Swaps in a nanobody against a Dyadobacter UPF0278 protein

A lone phenylalanine marks this site on a UPF0278-family DNA-binding protein from Dyadobacter, on a mostly helical surface that mixes hydrophobic, polar and charged side chains. The binder is a 119-residue nanobody. All structures and binding outcomes here are computed predictions, and none has been measured.

Target sequence: MDQLDSFDRDIHSMTGFIENIENALALLSLDCNADPAVYAELVRNKMDYAGLLEDVKKKREAYIVSRQQNATGKATAATKKEYDRRNKAYLSTRSNYLKPGDN

Starting nanobody: QVQLVESGGGLVQAGGSLRLSCAASGSSSFTLSEGWYRQAPGKQRELVATISRLGRTNYADSVKGRFTISRDNAKNTVYLQMNSLKPEDTAVYYCRHWTLRGSTVLDYWGQGTQVTVSS

Numbering runs sequentially along each chain, without an antibody scheme. Every swap is in the nanobody and is made on the reference, the best design so far, which stays in place unless a trial scores above it.

The first trial puts glutamine in place of Thr50, valine in place of Leu54 and leucine in place of Gly102. Leu54, in CDR2, rests on the target's Asp48, Tyr49, Leu52 and Tyr97, while the other two make only glancing contact. The variant scores below the reference. Valine keeps Asp48 and Tyr49 but seems too short for the rest, and the binder's Ser33 and Ser52 lose hydrogen bonds.

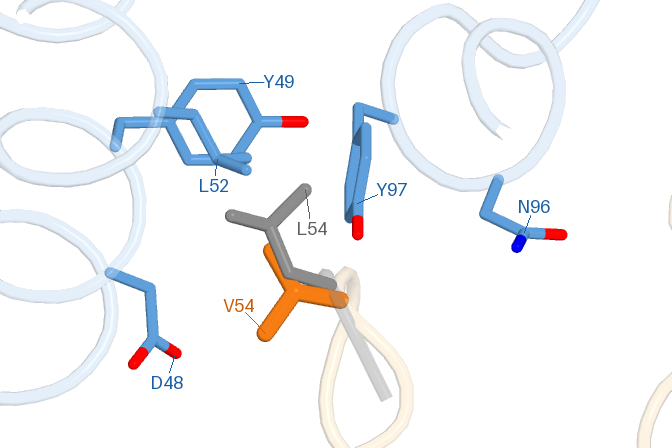
Valine in place of Leu54 near the target's Asp48, Tyr49, Leu52 and Tyr97, with the old side chain gray, the new one orange and target residues blue. The close-ups each come from a single predicted structure, whose polar contacts are dashed; the text goes by what most predictions agree on, which may be fewer bonds.

Next come leucine in place of Phe30, valine in place of Thr50 and methionine in place of Leu54. Phe30, in CDR1, lies against the target's loop at Lys99 and Asp102. These swaps are expected to hurt. Leu30 contacts the target's Phe17 instead, and methionine retains all of Leu54's partners, so the contacts offer no clear cause.

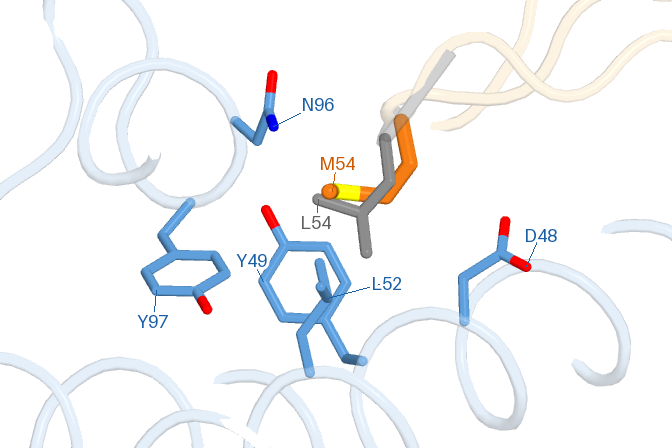
Methionine in place of Leu54 beside the target's Asp48, Tyr49, Leu52 and Tyr97.

The third trial has isoleucine in place of Ser52 and lysine in place of Arg56. Ser52 hydrogen-bonds to the target's Asp48, and Arg56 forms a salt bridge with it while lying against Arg44. Predicted binding is far worse, and no reliable complex emerges. Isoleucine cannot donate a side-chain hydrogen bond and lysine offers fewer than arginine, so either could weaken the hold on Asp48.

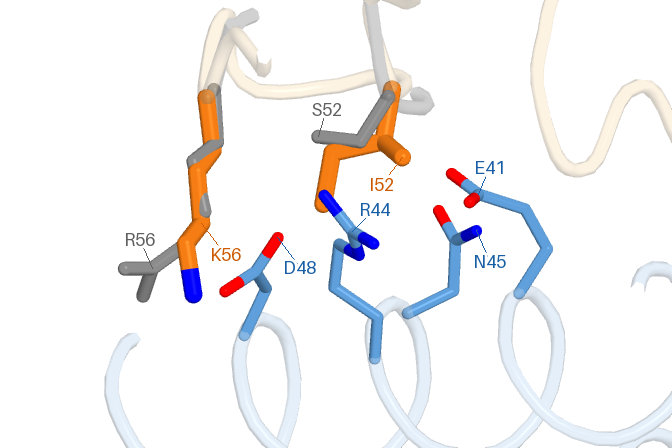
Isoleucine in place of Ser52 and lysine in place of Arg56, overlaid on the reference pose by the target's Glu41, Arg44 and Asp48.

Isoleucine in place of Phe30 is then paired with tyrosine in place of Arg96, removing the ring beside the target's loop and a CDR3 salt bridge to the target's Asp35. The pair is predicted to be strongly deleterious. Ile30 meets the target's Phe17, Tyr96 finds no steady partner, and the binder loses two hydrogen bonds to Asn45. Those polar losses may contribute.

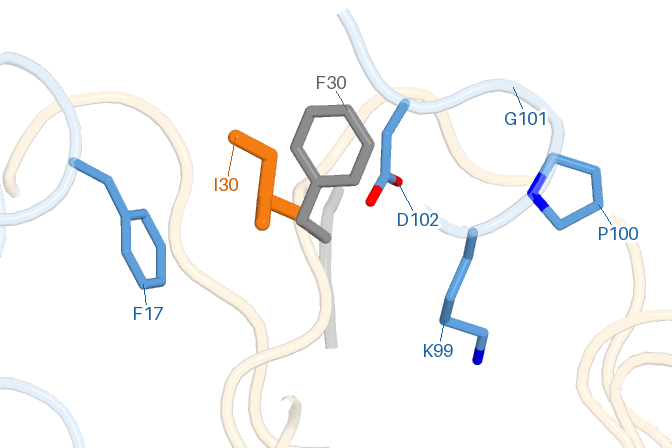
Isoleucine in place of Phe30, with the target's Phe17 and its loop from Lys99 to Asp102.

The fifth trial takes serine in place of Asn58 and tyrosine in place of Leu100. Asn58 only grazes the target's Arg44, whereas Leu100, in CDR3, sits on Phe17 and Asn20. This design scores far below the reference and has no dependable pose. A rigid ring may fit poorly where leucine sits, though the swaps are not separated.

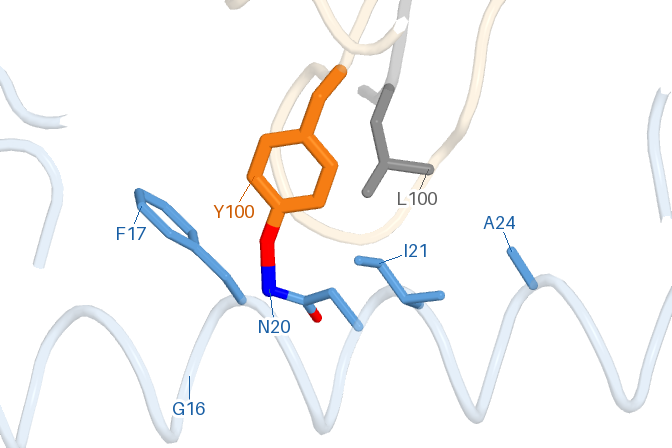
Tyrosine in place of Leu100 near the target's Phe17, Asn20 and Ile21.

The sixth brings glycine in place of Arg53 and isoleucine in place of both Thr57 and Thr99. Neither threonine has a steady contact, but Arg53, in CDR2, touches the target's Phe17, hydrogen-bonds to Asn45 and Tyr49, and pairs with Asp102. The result is predicted to bind better, and all three swaps enter the reference. Gly53 just brushes Asn45 and the isoleucines stay off the target. The binder's Arg56 gains a salt bridge to Glu41, despite nearing the like-charged Arg44, and Trp98 reaches Ala37, while Ser33 and Ser52 lose hydrogen bonds. Removing a bulky side chain may let the loops settle better, but no swap earns the credit alone.

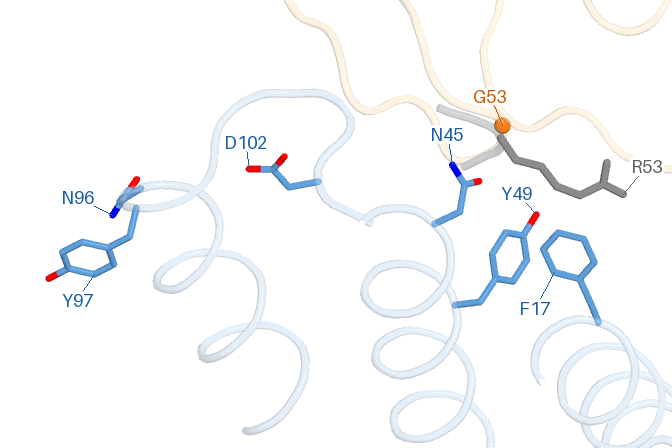
Glycine in place of Arg53 among the target's Phe17, Asn45, Tyr49 and Asp102.

The next trial tests glycine in place of Leu54 and threonine in place of Ser103. Leu54 now covers the target's Asp48, Tyr49 and Leu52, and Ser103, in CDR3, touches Asn23. Together they are expected to hurt. Thr103 adds the target's Ala24, and the framework gains hydrogen bonds, but Gly54 scarcely makes contact. Uncovering the hydrophobic patch at Tyr49 and Leu52 probably outweighs the gains.

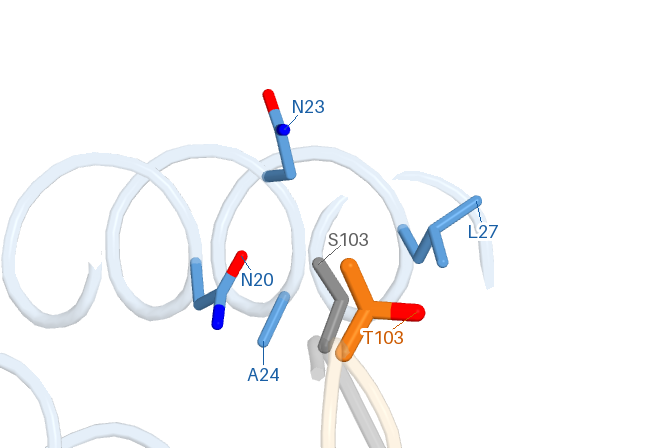
Threonine in place of Ser103 by the target's Asn23 and Ala24, with the old binder overlaid on the new pose.

The eighth combines glycine in place of Leu32, glutamate in place of Ser33 and isoleucine in place of Leu54. Leu32, in CDR1, rests on the target's Leu42 and Asn45 and bonds to Asn45 through its backbone. Ser33 touches Glu41, and Leu54 covers its patch. The variant scores far below the reference, without a trustworthy pose. Glycine removes hydrophobic packing and glutamate would face another acid, both plausible costs.

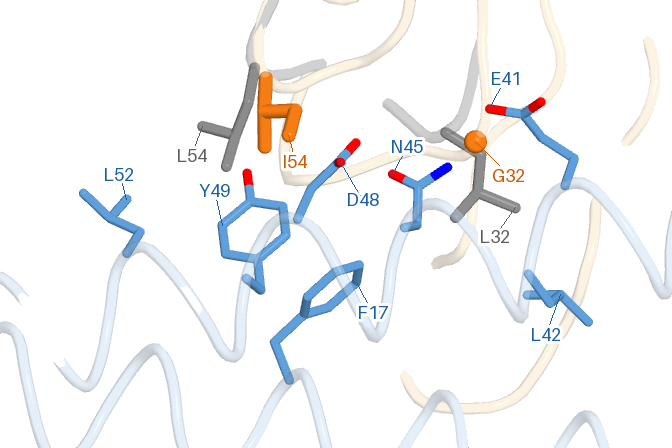
Isoleucine in place of Leu54 and glycine in place of Leu32, overlaid on the reference pose by the target's Leu42, Asn45, Tyr49 and Leu52.

Glutamine in place of Thr31 follows, with tyrosine in place of Arg96. The old residues only skim the target's Asn45 and Asp35, respectively. The prediction is deleterious. Gln31 keeps the same light touch and Tyr96 has no steady contact. Losing a positive charge near Asp35 might matter, but such small contact changes explain little.

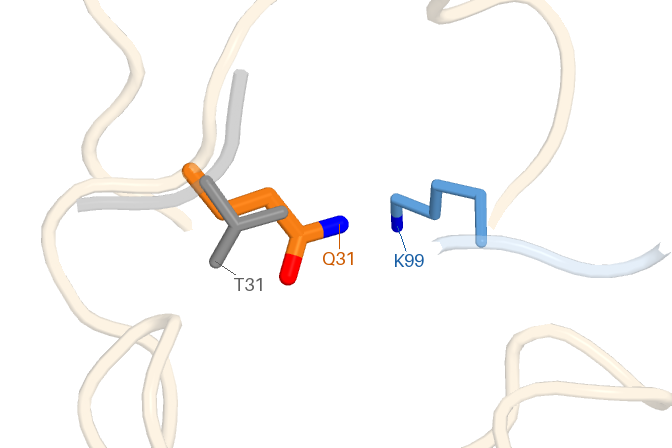
Glutamine in place of Thr31, with the target's Lys99 and the old binder overlaid on the new pose.

The tenth trial sets isoleucine in place of Ser28 and glycine in place of Phe30. Ser28, in CDR1, has no steady partner, and Phe30 by now leans on the target's Phe17. The swaps are predicted to be beneficial, and both join the reference. Ile28 lightly touches the target's Lys99 and Gly30 hardly meets Phe17. The contacts do not account for the gain, though glycine may give CDR1 room or flexibility.

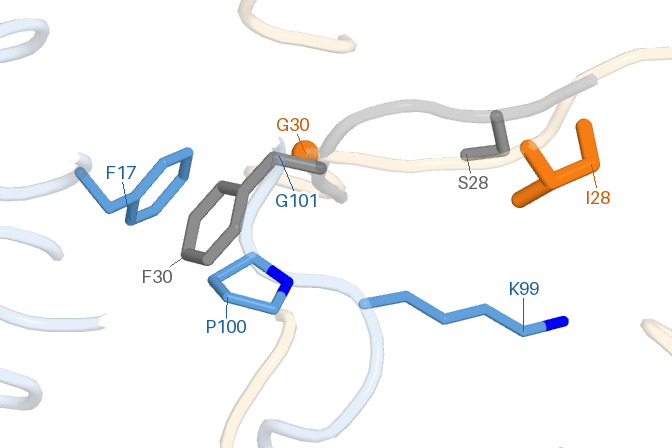
Glycine in place of Phe30 and isoleucine in place of Ser28 near the target's Phe17 and Lys99, with the old binder overlaid on the new pose.

Then come asparagine in place of Leu32 and tyrosine in place of Leu100. The first leucine sits on the target's Leu42 and Asn45, the second on Phe17, Asn20 and Ile21. This variant is predicted to bind far worse and yields no credible complex. Both swaps bring polar groups to largely hydrophobic spots, which may be costly.

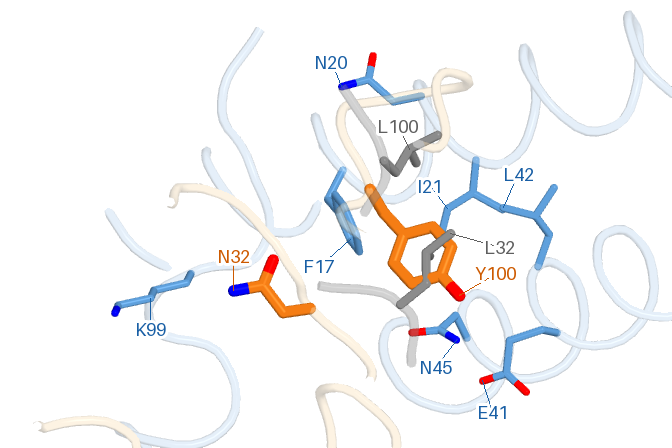
Tyrosine in place of Leu100 and asparagine in place of Leu32, overlaid on the reference pose by the target's Phe17, Ile21, Leu42 and Asn45.

The twelfth uses glycine in place of Ser33, phenylalanine in place of Gly53 and methionine in place of Gly102. Ser33 touches the target's Glu41, Gly53 grazes Asn45 and Asn96, and Gly102, in CDR3, grazes Asn20. The set is expected to hurt badly. Phe53 reaches the target's Asn96 and Lys99, but Gly33 loses contact and the binder's Trp98 leaves Ala37, Val38 and Glu41. That lost aromatic packing is a likely cost.

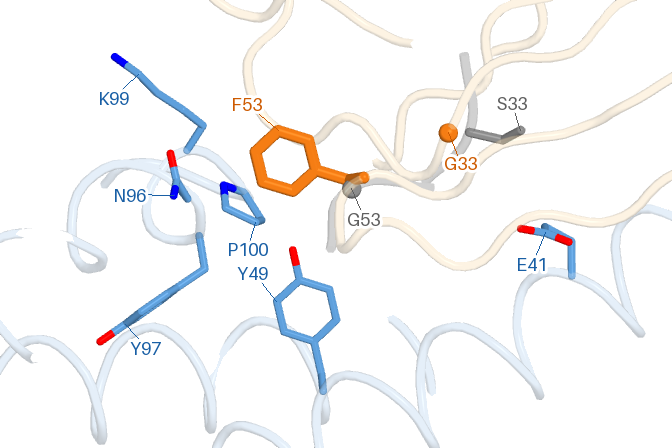
Phenylalanine in place of Gly53 and glycine in place of Ser33, with the target's Glu41, Asn96 and Lys99.

The following trial puts arginine in place of Ser29, isoleucine in place of Leu32 and leucine in place of Ser52. Ser29 skims the target's Lys99 to Gly101, Leu32 holds Leu42 and Asn45, and Ser52 lightly meets Glu41 and Asp48. It scores far below the reference. Yet contacts multiply: Arg29 meets Pro100, Ile32 adds Phe17 and Glu41, and the new leucine presses on Glu41 and Arg44. The binder's Arg56 loses its bridge to Glu41, perhaps because that leucine crowds the charged patch.

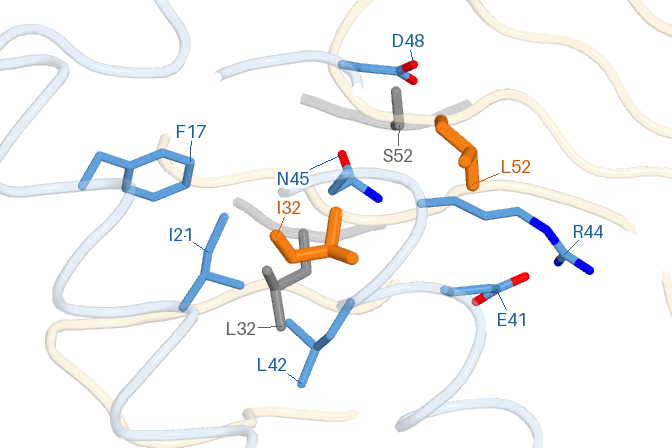
Isoleucine in place of Leu32 and leucine in place of Ser52 near the target's Glu41, Leu42, Arg44 and Asn45.

The fourteenth has alanine in place of Leu32, serine in place of Gly53 and leucine in place of Gly102. Of these, only Leu32 makes firm contact, with the target's Leu42 and Asn45. The predicted effect is strongly deleterious. Ala32 keeps the backbone bond and Ser53 bonds to the target's Tyr49, but both position 32 and the binder's Val105 lose Leu42. New hydrogen bonds apparently cannot replace that hydrophobic cover.

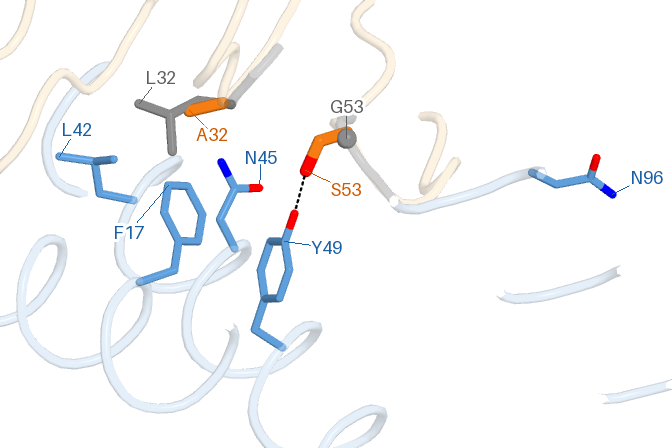
Alanine in place of Leu32 and serine in place of Gly53 beside the target's Leu42, Asn45 and Tyr49.

Phenylalanine in place of Ser29 comes next, with leucine in place of Gly30. Ser29 brushes the target's loop and Gly30 its Phe17. Modelled binding is worse. Phe29 only grazes Lys99, while Leu30 settles on Phe17 and Tyr49 and the binder's Leu100 loses Phe17. The two leucines may compete for the same ring.

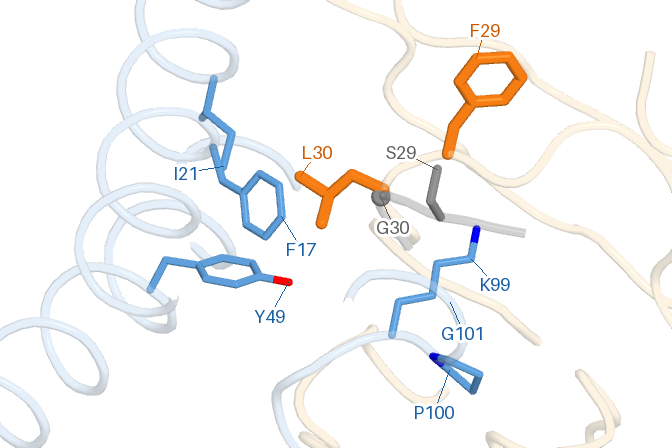
Leucine in place of Gly30 and phenylalanine in place of Ser29 near the target's Phe17, Tyr49 and Lys99.

The sixteenth trial enlarges CDR3 with phenylalanine in place of Leu100 and leucine in place of both Gly102 and Val105. Leu100 covers the target's Phe17, Asn20 and Ile21, Gly102 grazes Asn20, and Val105 rests on Val38 and Leu42. The design scores far below the reference. Phe100 keeps the same partners, but the pose shifts, Leu105 loses Val38, and the binder gives up Leu32's bond to Asn45 and Arg56's bridge to Glu41. The added bulk probably displaces the nanobody.

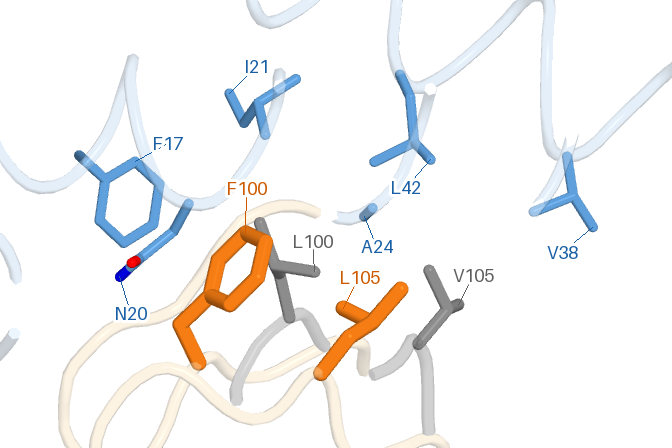
Phenylalanine in place of Leu100 and leucine in place of Val105 near the target's Phe17, Ile21, Val38 and Leu42.

The best design comes from the tenth trial and carries Ile28, Gly30, Gly53, Ile57 and Ile99. It is predicted to bind far better than the start, with a confidently modelled interface.

Final nanobody: QVQLVESGGGLVQAGGSLRLSCAASGSISGTLSEGWYRQAPGKQRELVATISGLGRINYADSVKGRFTISRDNAKNTVYLQMNSLKPEDTAVYYCRHWILRGSTVLDYWGQGTQVTVSS

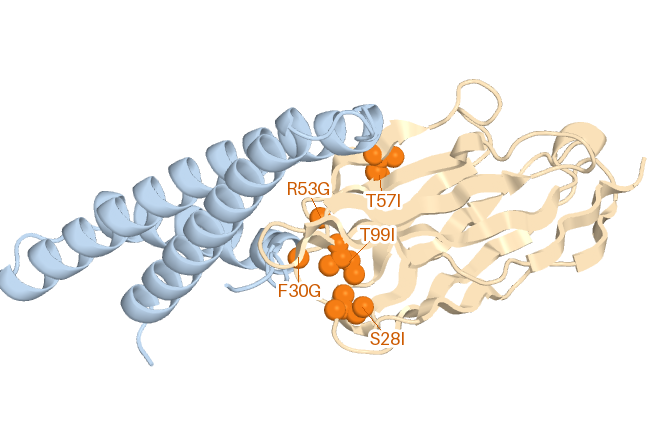
The final complex, with the target pale blue, the binder pale orange and side chains that differ from the start as orange spheres.

The predictions favor moderately sized hydrophobic side chains on this target's helices: binder Leu32 on Leu42 and Asn45, Leu54 on Tyr49 and Leu52, Leu100 on Phe17 and Ile21, and Val105 on Val38 and Leu42. The binder's Trp98 supplies a ring over Ala37, Val38 and Glu41, and its Arg56 bridges Glu41 and Asp48. At the edges, binder Ser103 touches Asn23 and framework Asn76 bonds to Lys99.

Around these contacts the predictions favor small binder residues, with glycine at 30, 53 and 102 and serine at 33 and 52. They disfavor rings at 100, tyrosine at 96, an acid facing the target's Glu41, and the replacements tried for Leu32 and Leu54. Because every trial combines swaps, these preferences are inferred rather than isolated, but added contacts repeatedly fail to help when established ones are lost.